# Redesigning an antibody Fv against a Candidatus Shapirobacteria nucleotidyltransferase

Target nucleotidyltransferase sequence: MYNGDRKVSKKDLIIAKEYLLWLKKNGVRFNKGYIFGSRAKGTARKDSDLDICIVSDDFGKDLHDQRVELMNLSMKISDIIEPHPMTTVDFNDKYNTLAYEVKKWGVVV

Starting Fv, numbered sequentially along each chain: VH: EVQLVESGGGVVQPGGSLRLSCAASGFSIKDDYVHWVRQAPGKGLEWVSVILTIRQIKYYADSVKGRFSISRDDSKNSLYLQMNSLRTEDTALYYCAKLKFLGVDVDDDDEEDEDVWGQGTTVTVSS VL: QSVLTQPPSASGTPGQRVTISCSGSSSNIEDDDVNWYQQLPGTAPKLLIYSNNKRPSGVPDRFSGSKSGTSASLAISGLQSEDEADYYCAAVDIHEVTVFGGGTKLTVL

Predicted structure:
Amino acid sequence: MYNGDRKVSKKDLIIAKEYLLWLKKNGVRFNKGYIFGSRAKGTARKDSDLDICIVSDDFGKDLHDQRVELMNLSMKISDIIEPHPMTTVDFNDKYNTLAYEVKKWGVVV
Amino acid sequence: EVQLVESGGGVVQPGGSLRLSCAASGFSIKDDYVHWVRQAPGKGLEWVSVILTIRQIKYYADSVKGRFSISRDDSKNSLYLQMNSLRTEDTALYYCAKLKFLGVDVDDDDEEDEDVWGQGTTVTVSS
Amino acid sequence: QSVLTQPPSASGTPGQRVTISCSGSSSNIEDDDVNWYQQLPGTAPKLLIYSNNKRPSGVPDRFSGSKSGTSASLAISGLQSEDEADYYCAAVDIHEVTVFGGGTKLTVL
């Protein structure tokens, strides 16, 4: 059983942090980013995606276009990044299953 | 043993240039974040610049943007700060520092989560 | 303009508990991790606290950190004369790698 904080590889954390810095440099505003999914749980294979949840007050009306923009920006950093934009409202919704997973297993970047 | 050693400081007139060097040992500079941080005499710490690892994206404090340029030479395991158009307010002791800003435990087999600072190199800008 | 505010000085007598505050905003302290640095006269800064409340190896447990809302605090219990130093908080942020507070000069009376 985990001791409170989940361990991620240093490599994955560097990829995620440099991606988030790149997002901010390109005008994407967000509150927090989280690594989640298999890499946060310690069950990832070498070819697994790096799932990153990006929580922002600015998201919401056009999540498809926002996800496309986030994917395009990820190409600068690494092709294993799978971005998941989420509004702050959905992140705080206790019945949102993705938000629940991110809160339970996610690692703040 | 992880170690950082700064050099290249000196005395210059306003408008002049200096190039600072930071030699790293005990780790590969391409794999970690090494920053420039400065401290004016009798003043606090001021972050100056960092170069990122994957694509070497460069970040600067607003006070130095357009005048300072950070670079890294992986073959020499060294970090550089080219300082142009120097001003009297750039007078400071300049540190390079390996700052671990990762806020979570990494895999136990990977890394220790400790900062390393050099001793600094003095830059004095005076007319 | 500084986004992290510390009192310029603090004092205590040996054996006392002293706290040093660091006030910020939702965009730095609330959202980001806070580190604390000790700088003895004539020396490079030393990391004292990281990730709000964690101590690196070799730092005595009489140093502790906490964060609540937009404020962070460094506590030093069992104050000793060698604790006389400058103390800096820093916000560790993915887009501004480190922003330092103005520093607090601690005098041990």

All structures and binding outcomes here were computed, and none was tested experimentally.

## 1. VH position 52

The first candidate replaced L with N at position 52 in CDR-H2, where the leucine grazed target E18 and L21. The variant was predicted to engage the target far less strongly than the starting baseline, and was dropped. It could not be docked convincingly. Perhaps the leucine supported the loop in a way a polar amide could not.

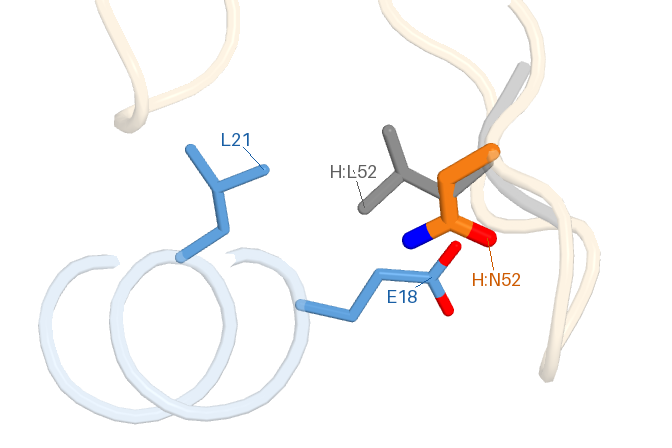
VH L52N near target E18 and L21, with the old side chain gray, the new one orange and target residues blue. Dashes in these pictures mark polar contacts in a single prediction; some don't hold up in repeat predictions, and the text doesn't count them.

## 2. VH position 57

Next came I to E at position 57, where the CDR-H2 isoleucine just reached target K25. This tightened the predicted hold and became the baseline. The glutamate formed a salt bridge with K25, and that charge pairing probably outweighed the loss of contact between VH V106 and target K10.

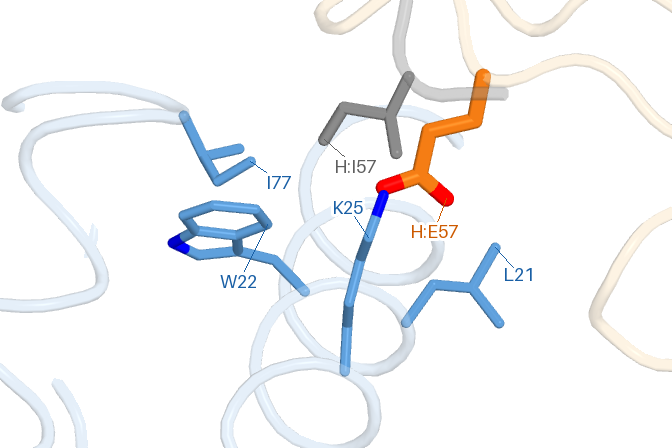
VH I57E with target L21, W22, K25 and I77.

## 3. VH position 114

The replacement was E to L at position 114, a CDR-H3 site without persistent target contact. It was computed to be about neutral for binding and was not kept. The leucine also stayed clear of the target, which probably explained the indifference.

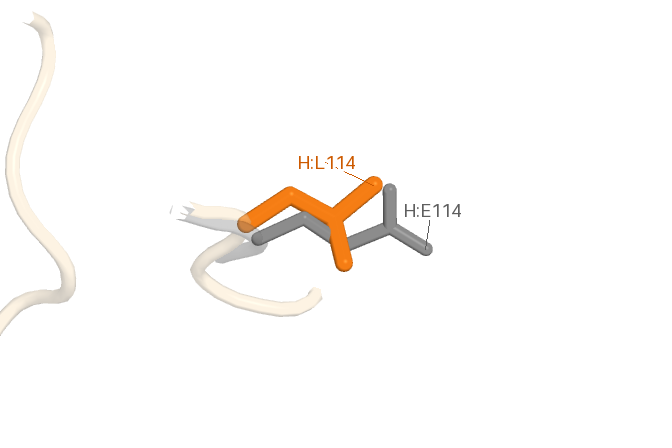
VH E114L, with no target residue near enough to draw.

## 4. VH position 30

This candidate carried K to S at position 30 in CDR-H1, where the lysine had no lasting contact with the target. Predicted binding fell sharply against the baseline, and the replacement was discarded. No reliable pose emerged, and the contacts did not explain why.

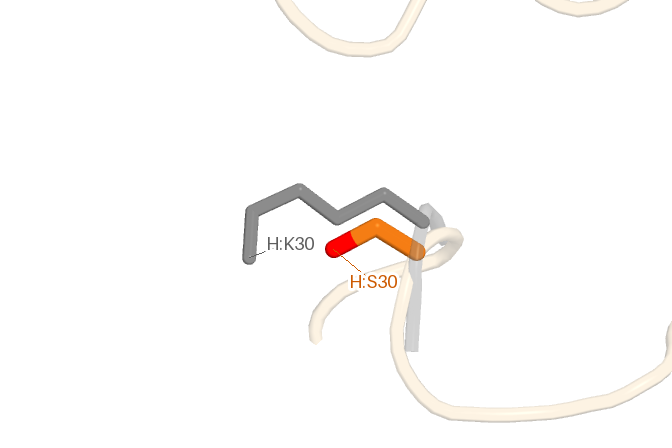
VH K30S laid onto the earlier design's pose, with no target residue near enough to draw.

## 5. VH position 53

Here the replacement was T to I at position 53 in CDR-H2. The threonine hydrogen-bonded to target E18 through both its side chain and its backbone. The candidate outperformed the baseline in the prediction and took its place. Isoleucine kept the backbone bond and settled against target I14, suggesting that hydrophobic contact was worth more here than the hydroxyl.

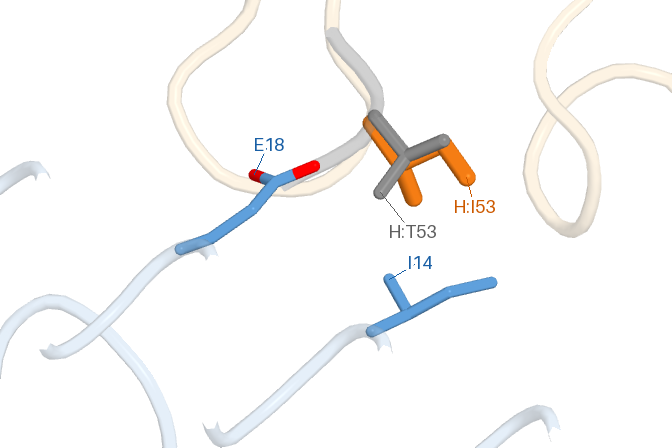
VH T53I with target I14 and E18.

## 6. VH positions 53 and 107

I to G at position 53 was paired with D to N at position 107 in CDR-H3. The isoleucine lay against target I14 and bonded to E18 through its backbone, while the aspartate brushed target K7 and V8. The pair made for a much worse predicted binder and was rejected. Glycine kept the backbone bond but lost I14, and asparagine stayed marginal. Lost packing was a plausible cause, although the removed charge could have contributed.

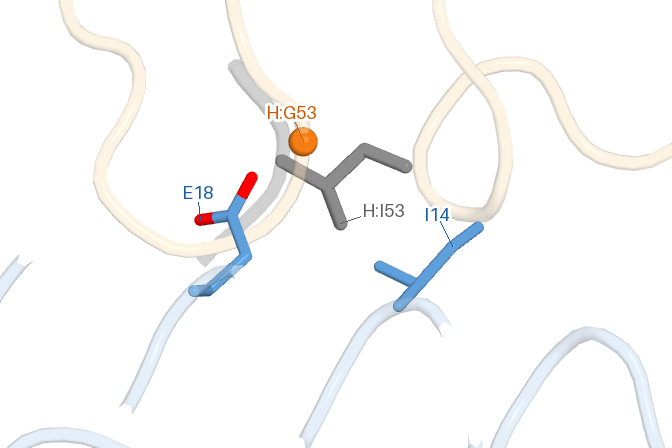
VH I53G with target I14 and E18.

## 7. VH positions 32 and 55

This candidate combined D to E at position 32 in CDR-H1 with R to L at position 55 in CDR-H2. The aspartate formed a salt bridge with target K10, and the arginine rested on target W22 and I77. The variant was modelled to engage the target more strongly than the baseline, and both replacements were carried forward.

Glutamate preserved the salt bridge. Leucine nestled among target E18, W22, K76 and I77 and made a backbone hydrogen bond to E18, while VH E57 now lay against target K25. A nonpolar side chain plausibly suited this partly hydrophobic, lysine-flanked patch better than arginine, but neither replacement was tested alone.

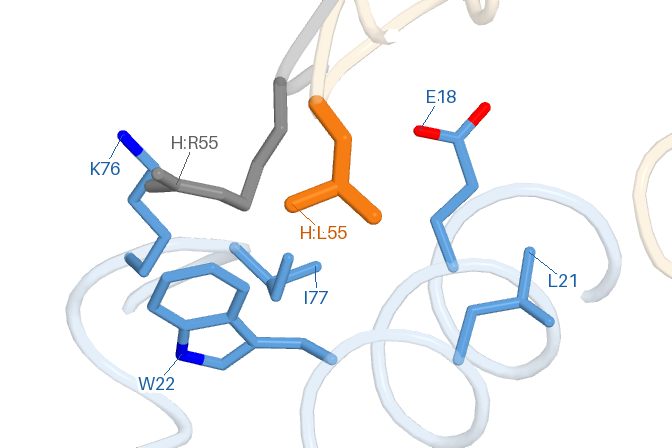
VH R55L with target E18, L21, W22, K76 and I77.

## 8. VH position 54 and VL position 95

I to K at VH position 54 came with H to L at VL position 95 in CDR-L3. The CDR-H2 isoleucine contacted target I15, E18 and I77, with a backbone bond to E18, and the histidine leaned on target L21. The predicted hold loosened, so the baseline stood. Leucine retained L21, whereas lysine lost I15 and kept the rest. That made the lysine the likelier culprit, though the effects were not separated.

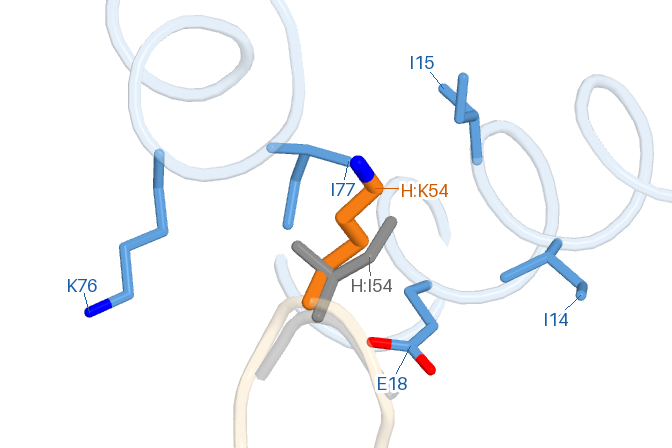
VH I54K with target I14, I15, E18, K76 and I77.

## 9. VH position 54

I to N at position 54 altered only the isoleucine lying against target I15, E18 and I77. It was predicted to hinder binding severely and was not adopted. Asparagine kept the backbone bond to E18 and contact with I77, but no longer packed against I15 or E18. A short polar side chain apparently fitted this site poorly.

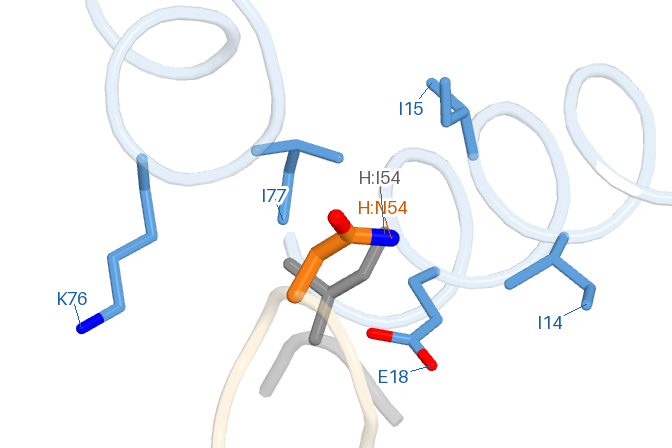
VH I54N with target I14, I15, E18, K76 and I77.

## 10. VL position 94

The next replacement was I to Y at position 94 in CDR-L3. The isoleucine touched target K17 and L21, with a backbone hydrogen bond to K17. Predicted binding was essentially unchanged, and the baseline was retained. Tyrosine preserved those interactions and also reached target L20 and V109, so the site seemed to accommodate a ring without rewarding it.

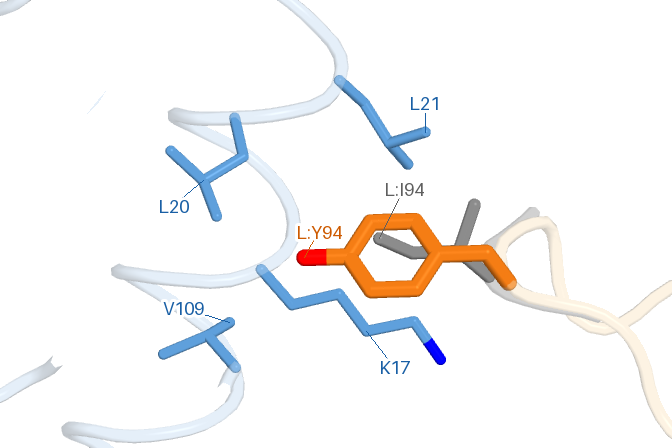
VL I94Y with target K17, L20, L21 and V109.

## 11. VH position 104 and VL position 96

V to M at VH position 104 in CDR-H3 accompanied E to D at VL position 96 in CDR-L3. The valine touched target V107, and the glutamate lay along target K17 in a salt bridge. The candidate was computed to perform much like the baseline and was set aside. Methionine contacted target L13 instead, while the shorter aspartate lost K17 and only skimmed L21. VL I94 also let go of K17, and VH I54 gained target I14. Either these changes offset one another or the K17 contacts mattered little.

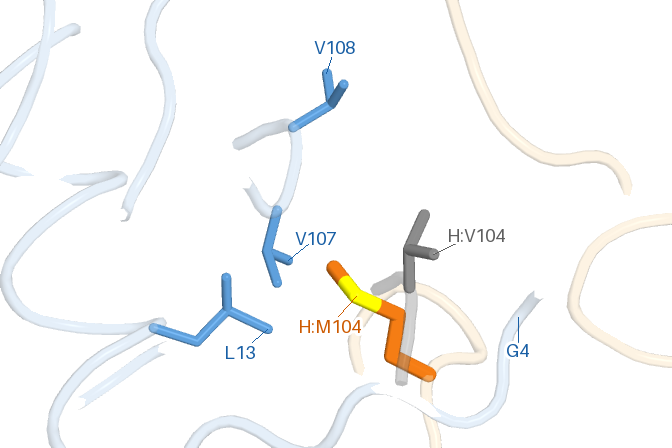
VH V104M with target G4, L13, V107 and V108.

## 12. VH positions 52 and 54

This candidate joined L to Y at position 52 with I to M at position 54. The leucine grazed target E18 and L21, and the isoleucine sat against target I15, E18 and I77. Together they made for a far worse predicted binder, and neither was kept. Yet tyrosine contacted E18 and L21 more fully, and methionine retained the isoleucine's partners, although VL I94 lost its packing against target K17. The contacts hardly explained so large a drop. CDR-H2 may have needed the particular shape of one or both original residues.

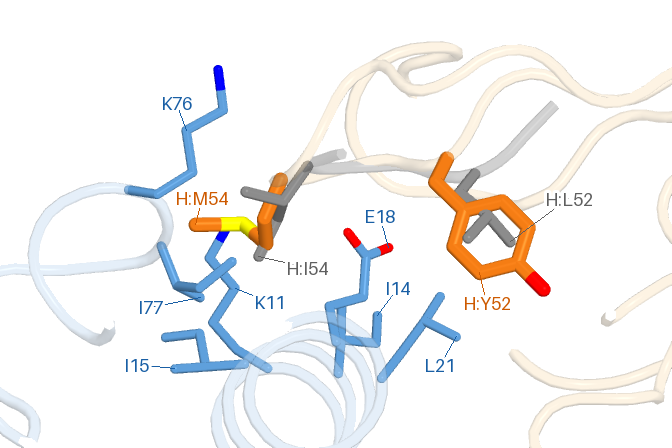
VH L52Y and I54M with target I14, I15, E18, L21 and I77.

## 13. VH positions 33 and 98

Y to F at position 33 in CDR-H1 was combined with K to R at position 98 in CDR-H3. The tyrosine lay on target I14 and hydrogen-bonded to E18, while the lysine sat near the like-charged target K10. The variant was expected to engage the target less strongly than the baseline, and was dropped. Phenylalanine only brushed I14 and E18, and arginine made no stable contact. The missing hydroxyl was the likelier cause, though it was not isolated.

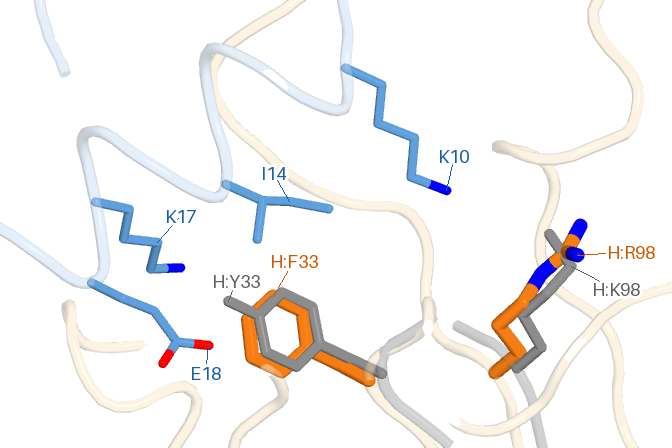
VH Y33F and K98R with target K10, I14, K17 and E18.

## 14. VH position 108

D to N at position 108 altered a CDR-H3 aspartate that made glancing contact with target K10. The predicted hold stayed about as it was, and the baseline was kept. Asparagine had no consistent target contact, suggesting that this charge had contributed little.

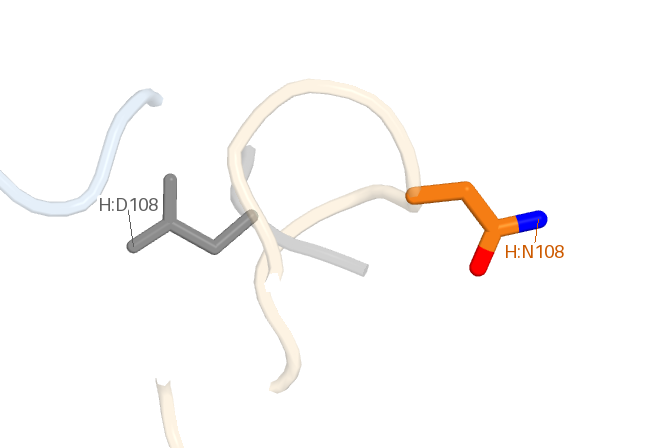
VH D108N, with the old binder laid onto the new pose and no target residue near enough to draw.

## 15. VH position 101

F to I at position 101 replaced a CDR-H3 ring lying across target K10, L13, I14 and K17. It was roughly neutral for predicted binding and was not carried forward. Isoleucine kept all of these but K17, while VH V104 gained target L13 and VL I94 lost its backbone bond to K17. A sizeable aliphatic side chain apparently sufficed.

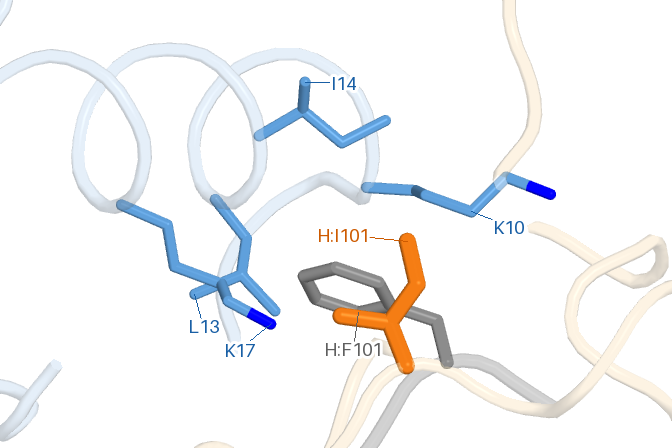
VH F101I with target K10, L13, I14 and K17.

## The final design and what the target favored

The best design was candidate 7, carrying D32E, T53I, R55L and I57E, all in VH. Its interface was confidently modelled, and its predicted binding was far better than the starting Fv's.

Final sequence: VH: EVQLVESGGGVVQPGGSLRLSCAASGFSIKDEYVHWVRQAPGKGLEWVSVILIILQEKYYADSVKGRFSISRDDSKNSLYLQMNSLRTEDTALYYCAKLKFLGVDVDDDDEEDEDVWGQGTTVTVSS VL: QSVLTQPPSASGTPGQRVTISCSGSSSNIEDDDVNWYQQLPGTAPKLLIYSNNKRPSGVPDRFSGSKSGTSASLAISGLQSEDEADYYCAAVDIHEVTVFGGGTKLTVL

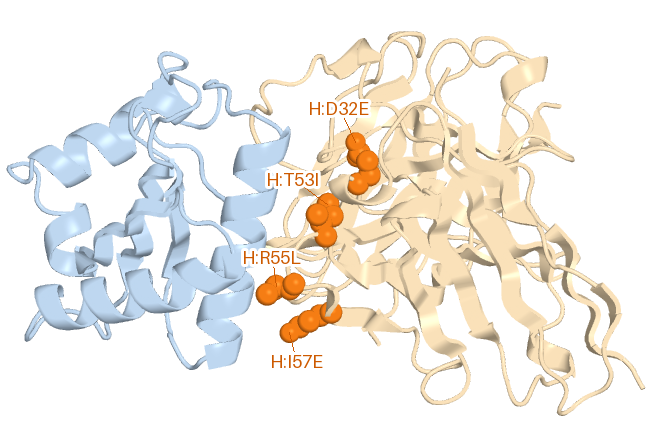
The final complex, with the target pale blue, the binder pale orange and side chains differing from the start shown as orange spheres.

The predictions favored a hydrophobic CDR-H2 against the target's helical surface. VH I53 covered target I14, VH I54 met I15 and I77, and VH L55 reached W22, K76 and I77. Their backbones hydrogen-bonded to target E18, as did VH Y33. Acidic residues complemented the surrounding lysines, with VH E57 paired to target K25, and VH E32 and D113 to K10.

CDR-H3 added backbone bonds to target V8 through VH D105 and D107, while CDR-L3 covered target K17 and L21. These loops allowed some latitude: the models accepted aromatic or aliphatic residues at VH 101 and VL 94, though extra contact alone brought no gain.

The predictions argued against asparagine at VH 52 or 54 and, for unclear reasons, serine at VH 30. Less certainly, because they came from paired replacements, they disfavored glycine at VH 53, phenylalanine at VH 33, tyrosine at VH 52, and lysine or methionine at VH 54. Above all, they favored well-fitting branched hydrophobic side chains around target E18, with an acid facing target K25.